# Designing a minibinder for a streptococcal RrF2 family regulator

The target, an RrF2 family transcriptional regulator from Streptococcus: MNLYFNIACHVLTFLFKHRGESFSSQEIAKRLCVNPVQLRQVMRVLVKEGYVSAKKGKYGGYSAVKDSGELRLSVIFRLFRQVSLDSRIFTGQPDSNCLVARHMGAVMGSFAQAEYQQLEVFYAKYCIKHILTEILERESVNENL

The starting binder, 65 residues long: MSPEEIAQEMLDFLRELQKELAEELEILASGEEDPDLSEFIIEDLAKTLKDQAKKFIAFMKENAQ

Modelled complex:
Amino acid sequence: MNLYFNIACHVLTFLFKHRGESFSSQEIAKRLCVNPVQLRQVMRVLVKEGYVSAKKGKYGGYSAVKDSGELRLSVIFRLFRQVSLDSRIFTGQPDSNCLVARHMGAVMGSFAQAEYQQLEVFYAKYCIKHILTEILERESVNENL
Amino acid sequence: MSPEEIAQEMLDFLRELQKELAEELEILASGEEDPDLSEFIIEDLAKTLKDQAKKFIAFMKENAQ
Repeated sequence: MNLYFNIACHVLTFLFKHRGESFSSQEIAKRLCVNPVQLRQVMRVLVKEGYVSAKKGKYGGYSAVKDSGELRLSVIFRLFRQVSLDSRIFTGQPDSNCLVARHMGAVMGSFAQAEYQQLEVFYAKYCIKHILTEILERESVNENL
Repeated sequence: MSPEEIAQEMLDFLRELQKELAEELEILASGEEDPDLSEFIIEDLAKTLKDQAKKFIAFMKENAQ
């Protein structure tokens, strides 16, 4: 699981829960317990893609966009996937005299690509509102125990 | 963590904020991105930097000899 994908899901769920309210990056980072630099990197992407609203001024800040609860996790997953497919995580060397070293990067790269495609299909089943529903269901069970 | 280690972490965080602000100012000056988004991020970073500087000042006062 990519850290930025997890941060994106967390902030989108938080803002969806608090729709109609605005927050600074500092307030969000504190509430989410995340590194504020990483949060701002994620937020730049989300605002640029239109999945989070950013408004200047005294009453501005980051806020949920209309229908943000309907945003599919597969869309968010795809948006942050580029780091996960970076070949630098693979060993081997294509110009090696060793057969295994020559081909390991390409073979493991194809496995990673297939895994990534399966995860995208999985995440297509869920949207931001489903994360919130799951959180609320878990809170209800804890209160009854 | 010692007071000296905590102060160093706060300074490292402030240095990172300063770097981030400088990078965003360069983006705004370049005109390569939406100026409204760049201005928002600059204002957000500037507020965070001010708040963190105040926290550092308070920490040093609390731990002065």

The site combines a helical surface of the target (S25, Q26, K30, P36, V37, R40, R44) with a strand and loop region (A54 to G57, G61, Y62). The binder meets it with two helices, and every mutation below is in the binder. All structures and effects here come from computational prediction, and none has been checked by experiment.

## The surface around target R40 and R44

The first variant changes E to D at position 20 and I to S at position 41. Predicted binding is weaker, and the model cannot place the binder reliably. E20 forms a salt bridge with target R40, while I41 rests against target R44. Shorter side chains may fail to reach these arginines.

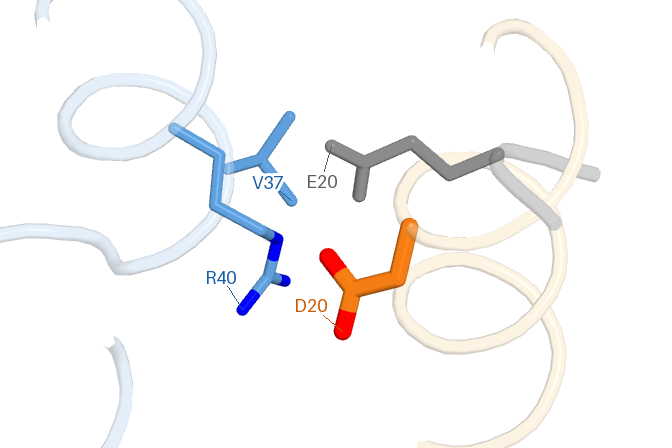
E to D at position 20 near target V37 and R40, overlaid on the earlier pose, with the old side chain gray, the new one orange and target residues blue. Each close-up shows one of several predicted models, with close polar atoms joined by dashes; the discussion ignores those that don't recur across predictions.

With L to Y at position 17 and D to Q at position 44, the binder is less likely to bind, by the model. Its placement is again uncertain. L17 only grazes target R40, but D44 hydrogen bonds to both the side chain and backbone of target S25, an arrangement that a longer, neutral glutamine may not reproduce.

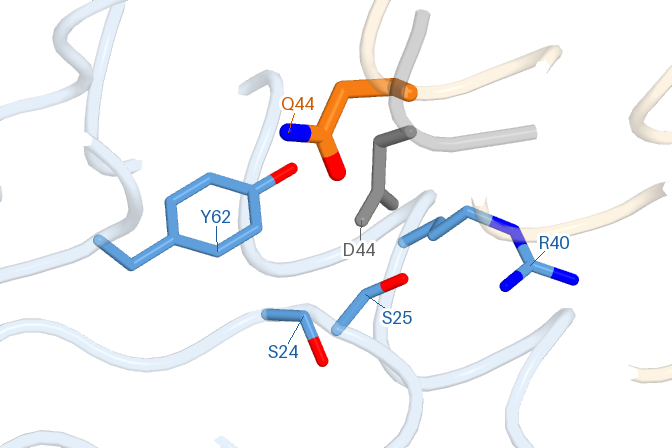
D to Q at position 44, overlaid on the earlier pose near target S24, S25, R40 and Y62.

Next come E to G at position 24, E to V at position 43 and T to L at position 48. Predicted binding weakens, with no dependable pose. Glycine gives up the salt bridge to target R44 and tends to loosen helices, while the other mutations put hydrophobic groups beside polar target residues. Any of them could be responsible.

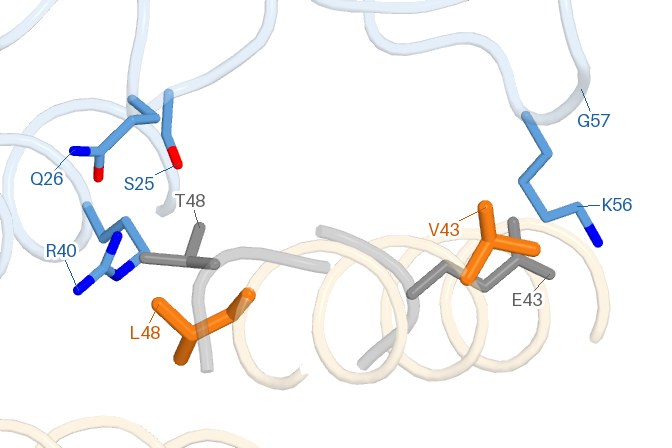
T to L at position 48 and E to V at position 43, overlaid on the earlier pose near target S25, Q26, R40, K56 and G57.

Changing I to Y at position 41 and A to R at position 46 makes predicted binding stronger. Y41 lies against target R44, as isoleucine does, and an aromatic ring offers arginine a broad face to lean on. R46 makes no lasting contact, so tyrosine is the likelier contributor, though it is not tested alone. This becomes the working design.

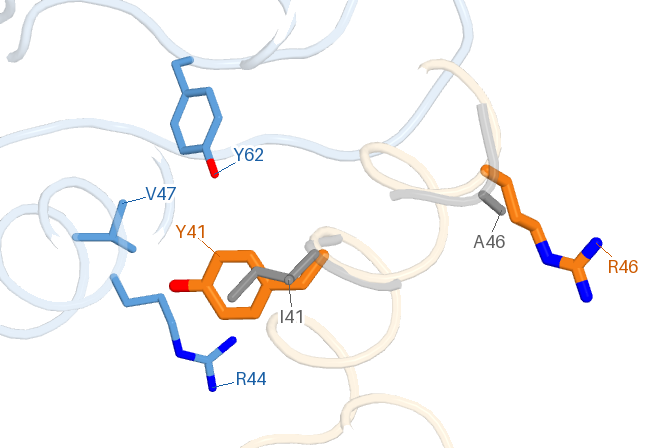
I to Y at position 41 and A to R at position 46, with target R44, V47 and Y62.

## Target S25, Q26, K30 and their neighbors

A variant with L to A at position 17 and K to E at position 55 is far more likely to bind, by the model. Position 17 still just brushes target R40. At binder position 55, a lysine close to the equally positive target K30 gives way to a salt bridge, and binder Q52 gains a hydrogen bond to target Q26. Turning repulsion into attraction probably explains much of the gain. Both mutations are kept.

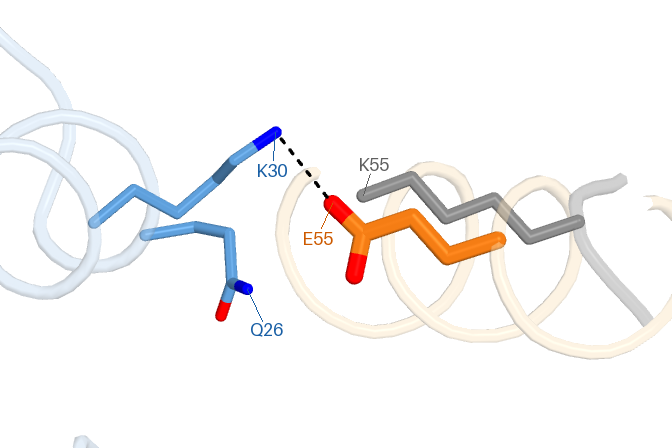
K to E at position 55, with target Q26 and K30.

F to N at position 13, together with T to A at position 48, leaves predicted binding about the same. Position 13 lets go of target N35 and P36, position 48 loses its hydrogen bond to target S25, and Q52 loses its bond to target Q26. The contacts do not explain why this costs so little. Neither mutation is adopted here.

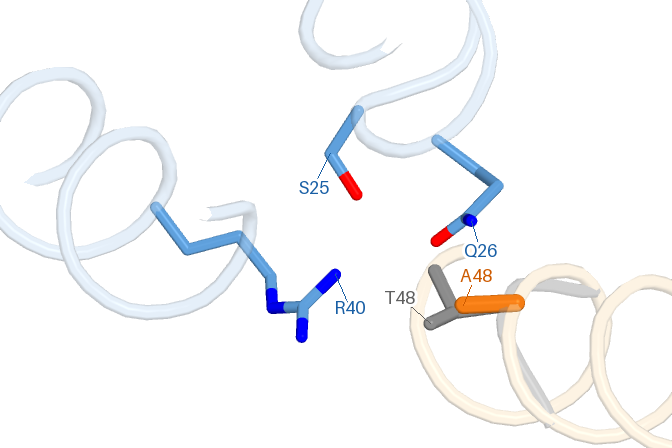
T to A at position 48, with target S25, Q26 and R40.

Predicted binding is much weaker after E to K at position 43 and Q to R at position 52. R52 still hydrogen bonds to target Q26, but K43 loses glutamate's contact with target K56 and its bond to the backbone of target G57. Both mutations add positive charge against a site rich in lysine and arginine, a plausible cause.

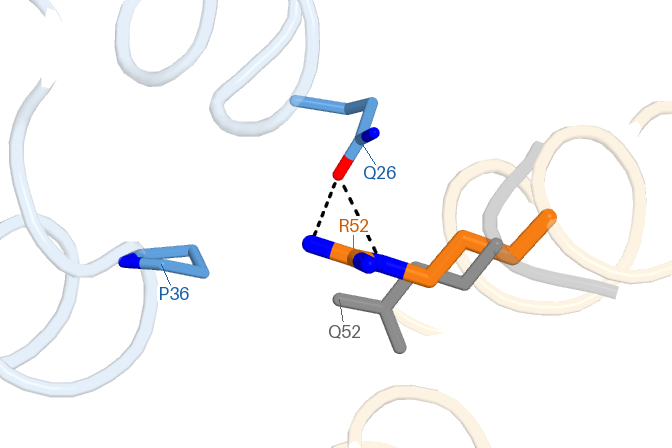
Q to R at position 52, with target Q26 and P36.

The next variant has F to N at position 13, L to Y at position 45 and F to Y at position 59. By the model, it is less likely to bind. Y45 stays against target R40 and adds a hydrogen bond to target R44, but N13 hardly reaches target P36, and position 59 has no steady partner. An added hydrogen bond does not guarantee a better design.

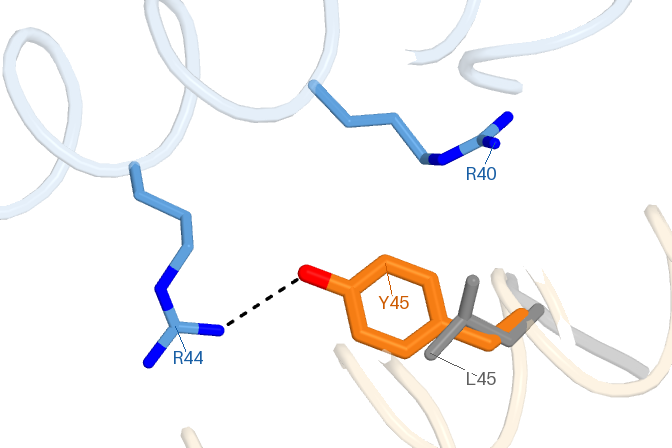
L to Y at position 45, with target R40 and R44.

Combining E to Y at position 43, D to T at position 44 and T to L at position 48 weakens predicted binding sharply. No reliable complex emerges. The original side chains all make hydrogen bonds, E43 to the backbone of target G57 and the others to target S25, so the variant probably removes too much polar anchoring at once.

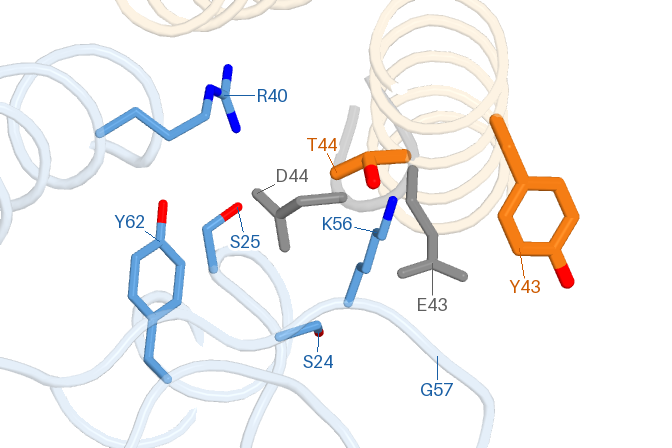
D to T at position 44 and E to Y at position 43, overlaid on the earlier pose near target S25, K56 and G57.

For T to S at position 48 with E to K at position 55, predicted binding is weaker. S48 finds hydrogen bonds to target Q26 and R40, but restoring the binder's lysine removes the salt bridge to target K30. This supports the idea that an acid belongs at position 55.

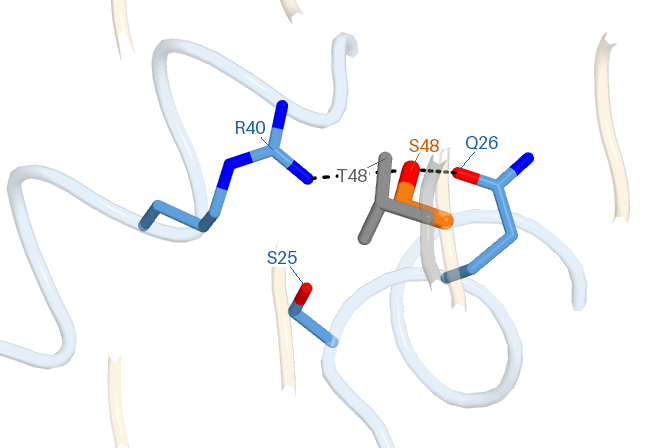
T to S at position 48, with target S25, Q26 and R40.

Another variant brings together E to Q at position 9, T to A at position 48 and E to D at position 55. It is more likely to bind, by the model. Aspartate keeps the salt bridge to target K30, A48 only skims target Q26 and R40, and position 9 has no steady contact. The source of the gain is unclear, but threonine's hydrogen bond to target S25 appears dispensable. All three mutations enter the working design.

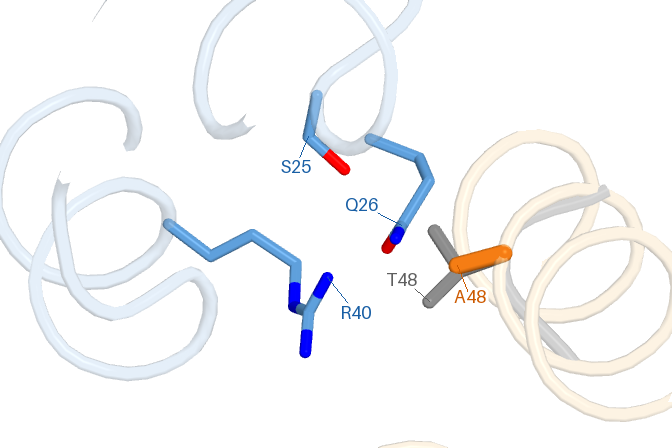
T to A at position 48, beside target S25, Q26 and R40.

## The patch at target N35, P36 and V37

Pairing F to N at position 13 with K to I at position 19 gives weaker predicted binding. N13 touches target P36 but no longer target N35, and Q52 loses its hydrogen bond to target Q26. Position 19 has no steady partner, so the loss may come from removing the aromatic ring, a good match for proline.

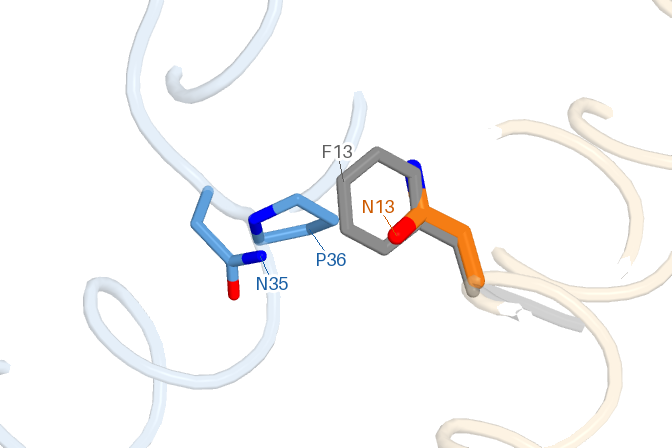
F to N at position 13, with target N35 and P36.

When F to N at position 13 is joined by L to Y at position 45, the model rates binding less likely. Y45 again hydrogen bonds to target R44, while N13 only grazes target N35 and the bond from Q52 to target Q26 disappears. The earlier drop with this pair therefore need not depend on position 59.

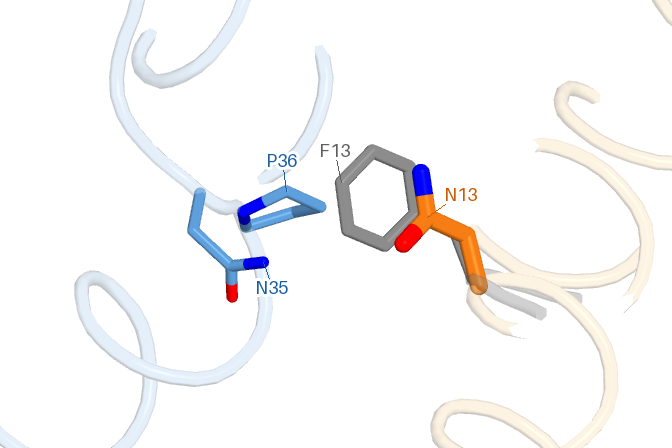
F to N at position 13, beside target N35 and P36.

E to Q at position 16 and S to T at position 30 make little difference to predicted binding. Glutamine rests on target V37 just as glutamate does, suggesting that this contact needs no charge. Binder position 30 makes no lasting contact. The working design stays as it is.

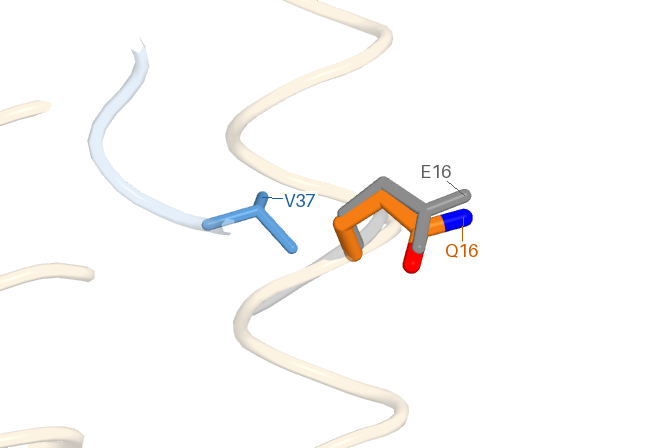
E to Q at position 16, with target V37.

## Across the helical face and the G57 loop

With A to E at position 48 and Q to H at position 52, binding is far less likely, by the model. E48 gains a salt bridge to target R40, but H52 loses the hydrogen bond to target Q26, and D55 separates from target K30. Glutamate may crowd this spot, or histidine may fit poorly. Even at a basic site, extra acid is no sure gain.

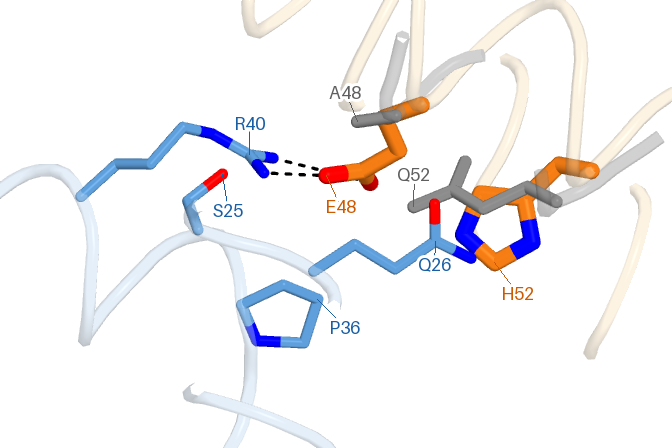
A to E at position 48 and Q to H at position 52, with target S25, Q26, P36 and R40.

Predicted binding falls with Y to L at position 41 and K to E at position 54. Leucine makes only glancing contact with target R44 and Y62, and position 54 has no steady partner. Binder E33 gains salt bridges to target R44 and K48 without rescuing the variant, which fits a preference for the ring at position 41.

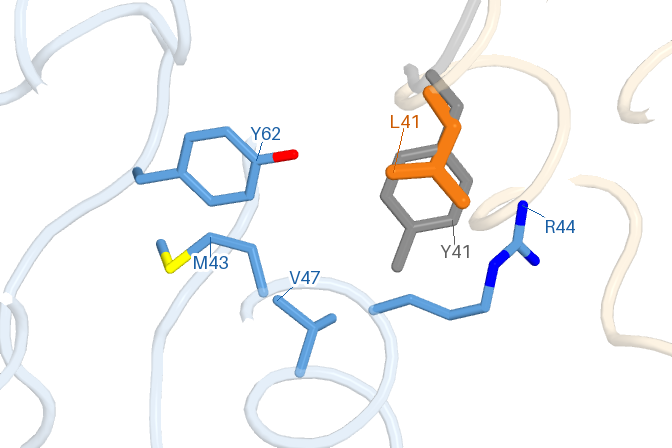
Y to L at position 41, with target M43, R44, V47 and Y62.

A variant carrying E to R at position 16, E to P at position 24 and K to R at position 47 has much weaker predicted binding. R16 leaves target V37, and P24 loses the salt bridge to target R44. R47 trades contact with target S24 for a hydrogen bond to the backbone of target G57. Proline may also distort the first helix, consistent with F13 losing its contacts.

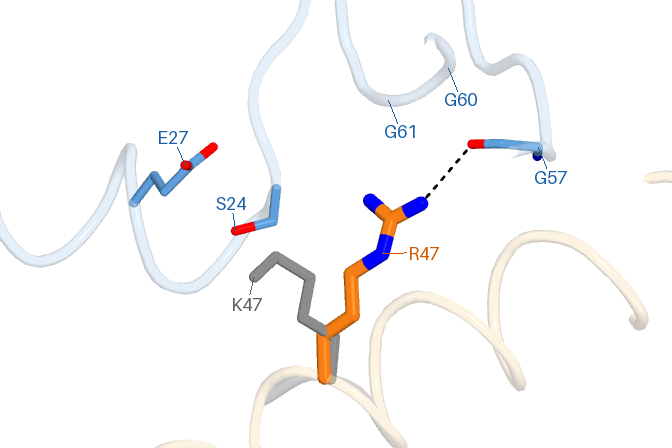
K to R at position 47, with target S24, E27, G57, G60 and G61.

After D to K at position 44 and L to W at position 45, the binder is far less likely to bind, by the model, and its position is uncertain. Lysine cannot accept hydrogen bonds from target S25 as aspartate can, and tryptophan may be too bulky where leucine meets target R40.

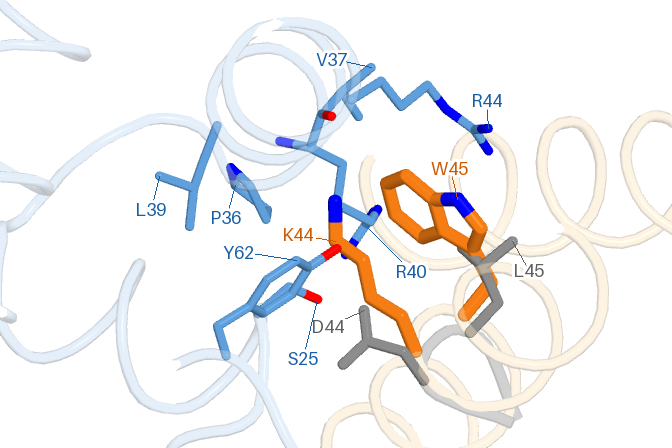
D to K at position 44 and L to W at position 45, overlaid on the earlier pose near target S25, R40 and R44.

Together, F to N at position 13, E to Q at position 16 and S to Q at position 38 weaken predicted binding. Q16 keeps target V37 and position 38 has no steady contact, while N13 scarcely meets target N35 and Q52 again loses its bond to target Q26. Since Q16 was tolerated earlier, suspicion falls mainly on position 13.

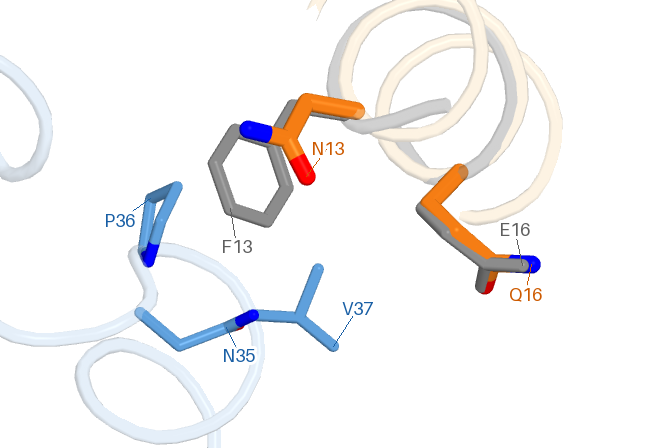
F to N at position 13 and E to Q at position 16, with target N35, P36 and V37.

## What this target wants from a binder

The best design overall carries Q9, A17, Y41, R46, A48 and D55, with a confidently modelled interface and much stronger predicted binding than the start.

Its sequence: MSPEEIAQQMLDFLREAQKELAEELEILASGEEDPDLSEFYIEDLRKALKDQAKDFIAFMKENAQ

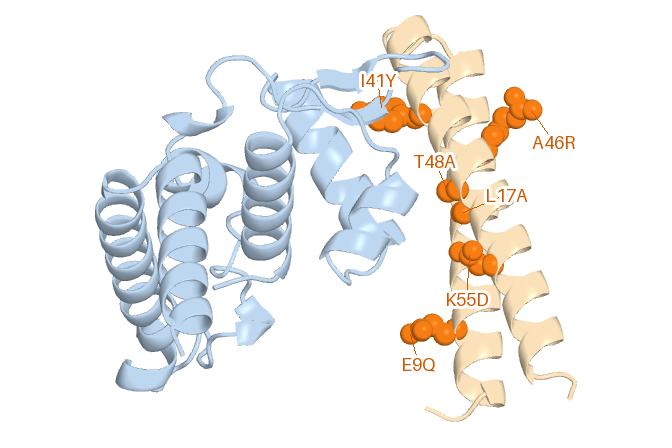
The final complex, with the target pale blue, the binder pale orange and side chains that differ from the start as orange spheres.

The predictions favor acids placed opposite specific partners: D or E at binder position 55 for target K30, E20 for target R40, E24 for target R44, and E43 for the backbone of target G57. Binder D44 appears to anchor target S25, as every variant replacing it loses a reliable pose. Binder D36 and E39 pair with target K56, though neither is varied.

For packing, the predictions favor binder F13 on target P36, Y41 on target R44 and L45 on target R40. Binder F40, also never varied, covers target A54 to K56, G61 and Y62. Small alanine suits binder position 48, with Q52 nearby hydrogen bonding to target Q26.

They argue against positive charge at binder positions 43, 44 and 55, larger side chains at 45 and 48, and glycine or proline at 24. Because every variant combines mutations, these preferences are inferences about individual positions.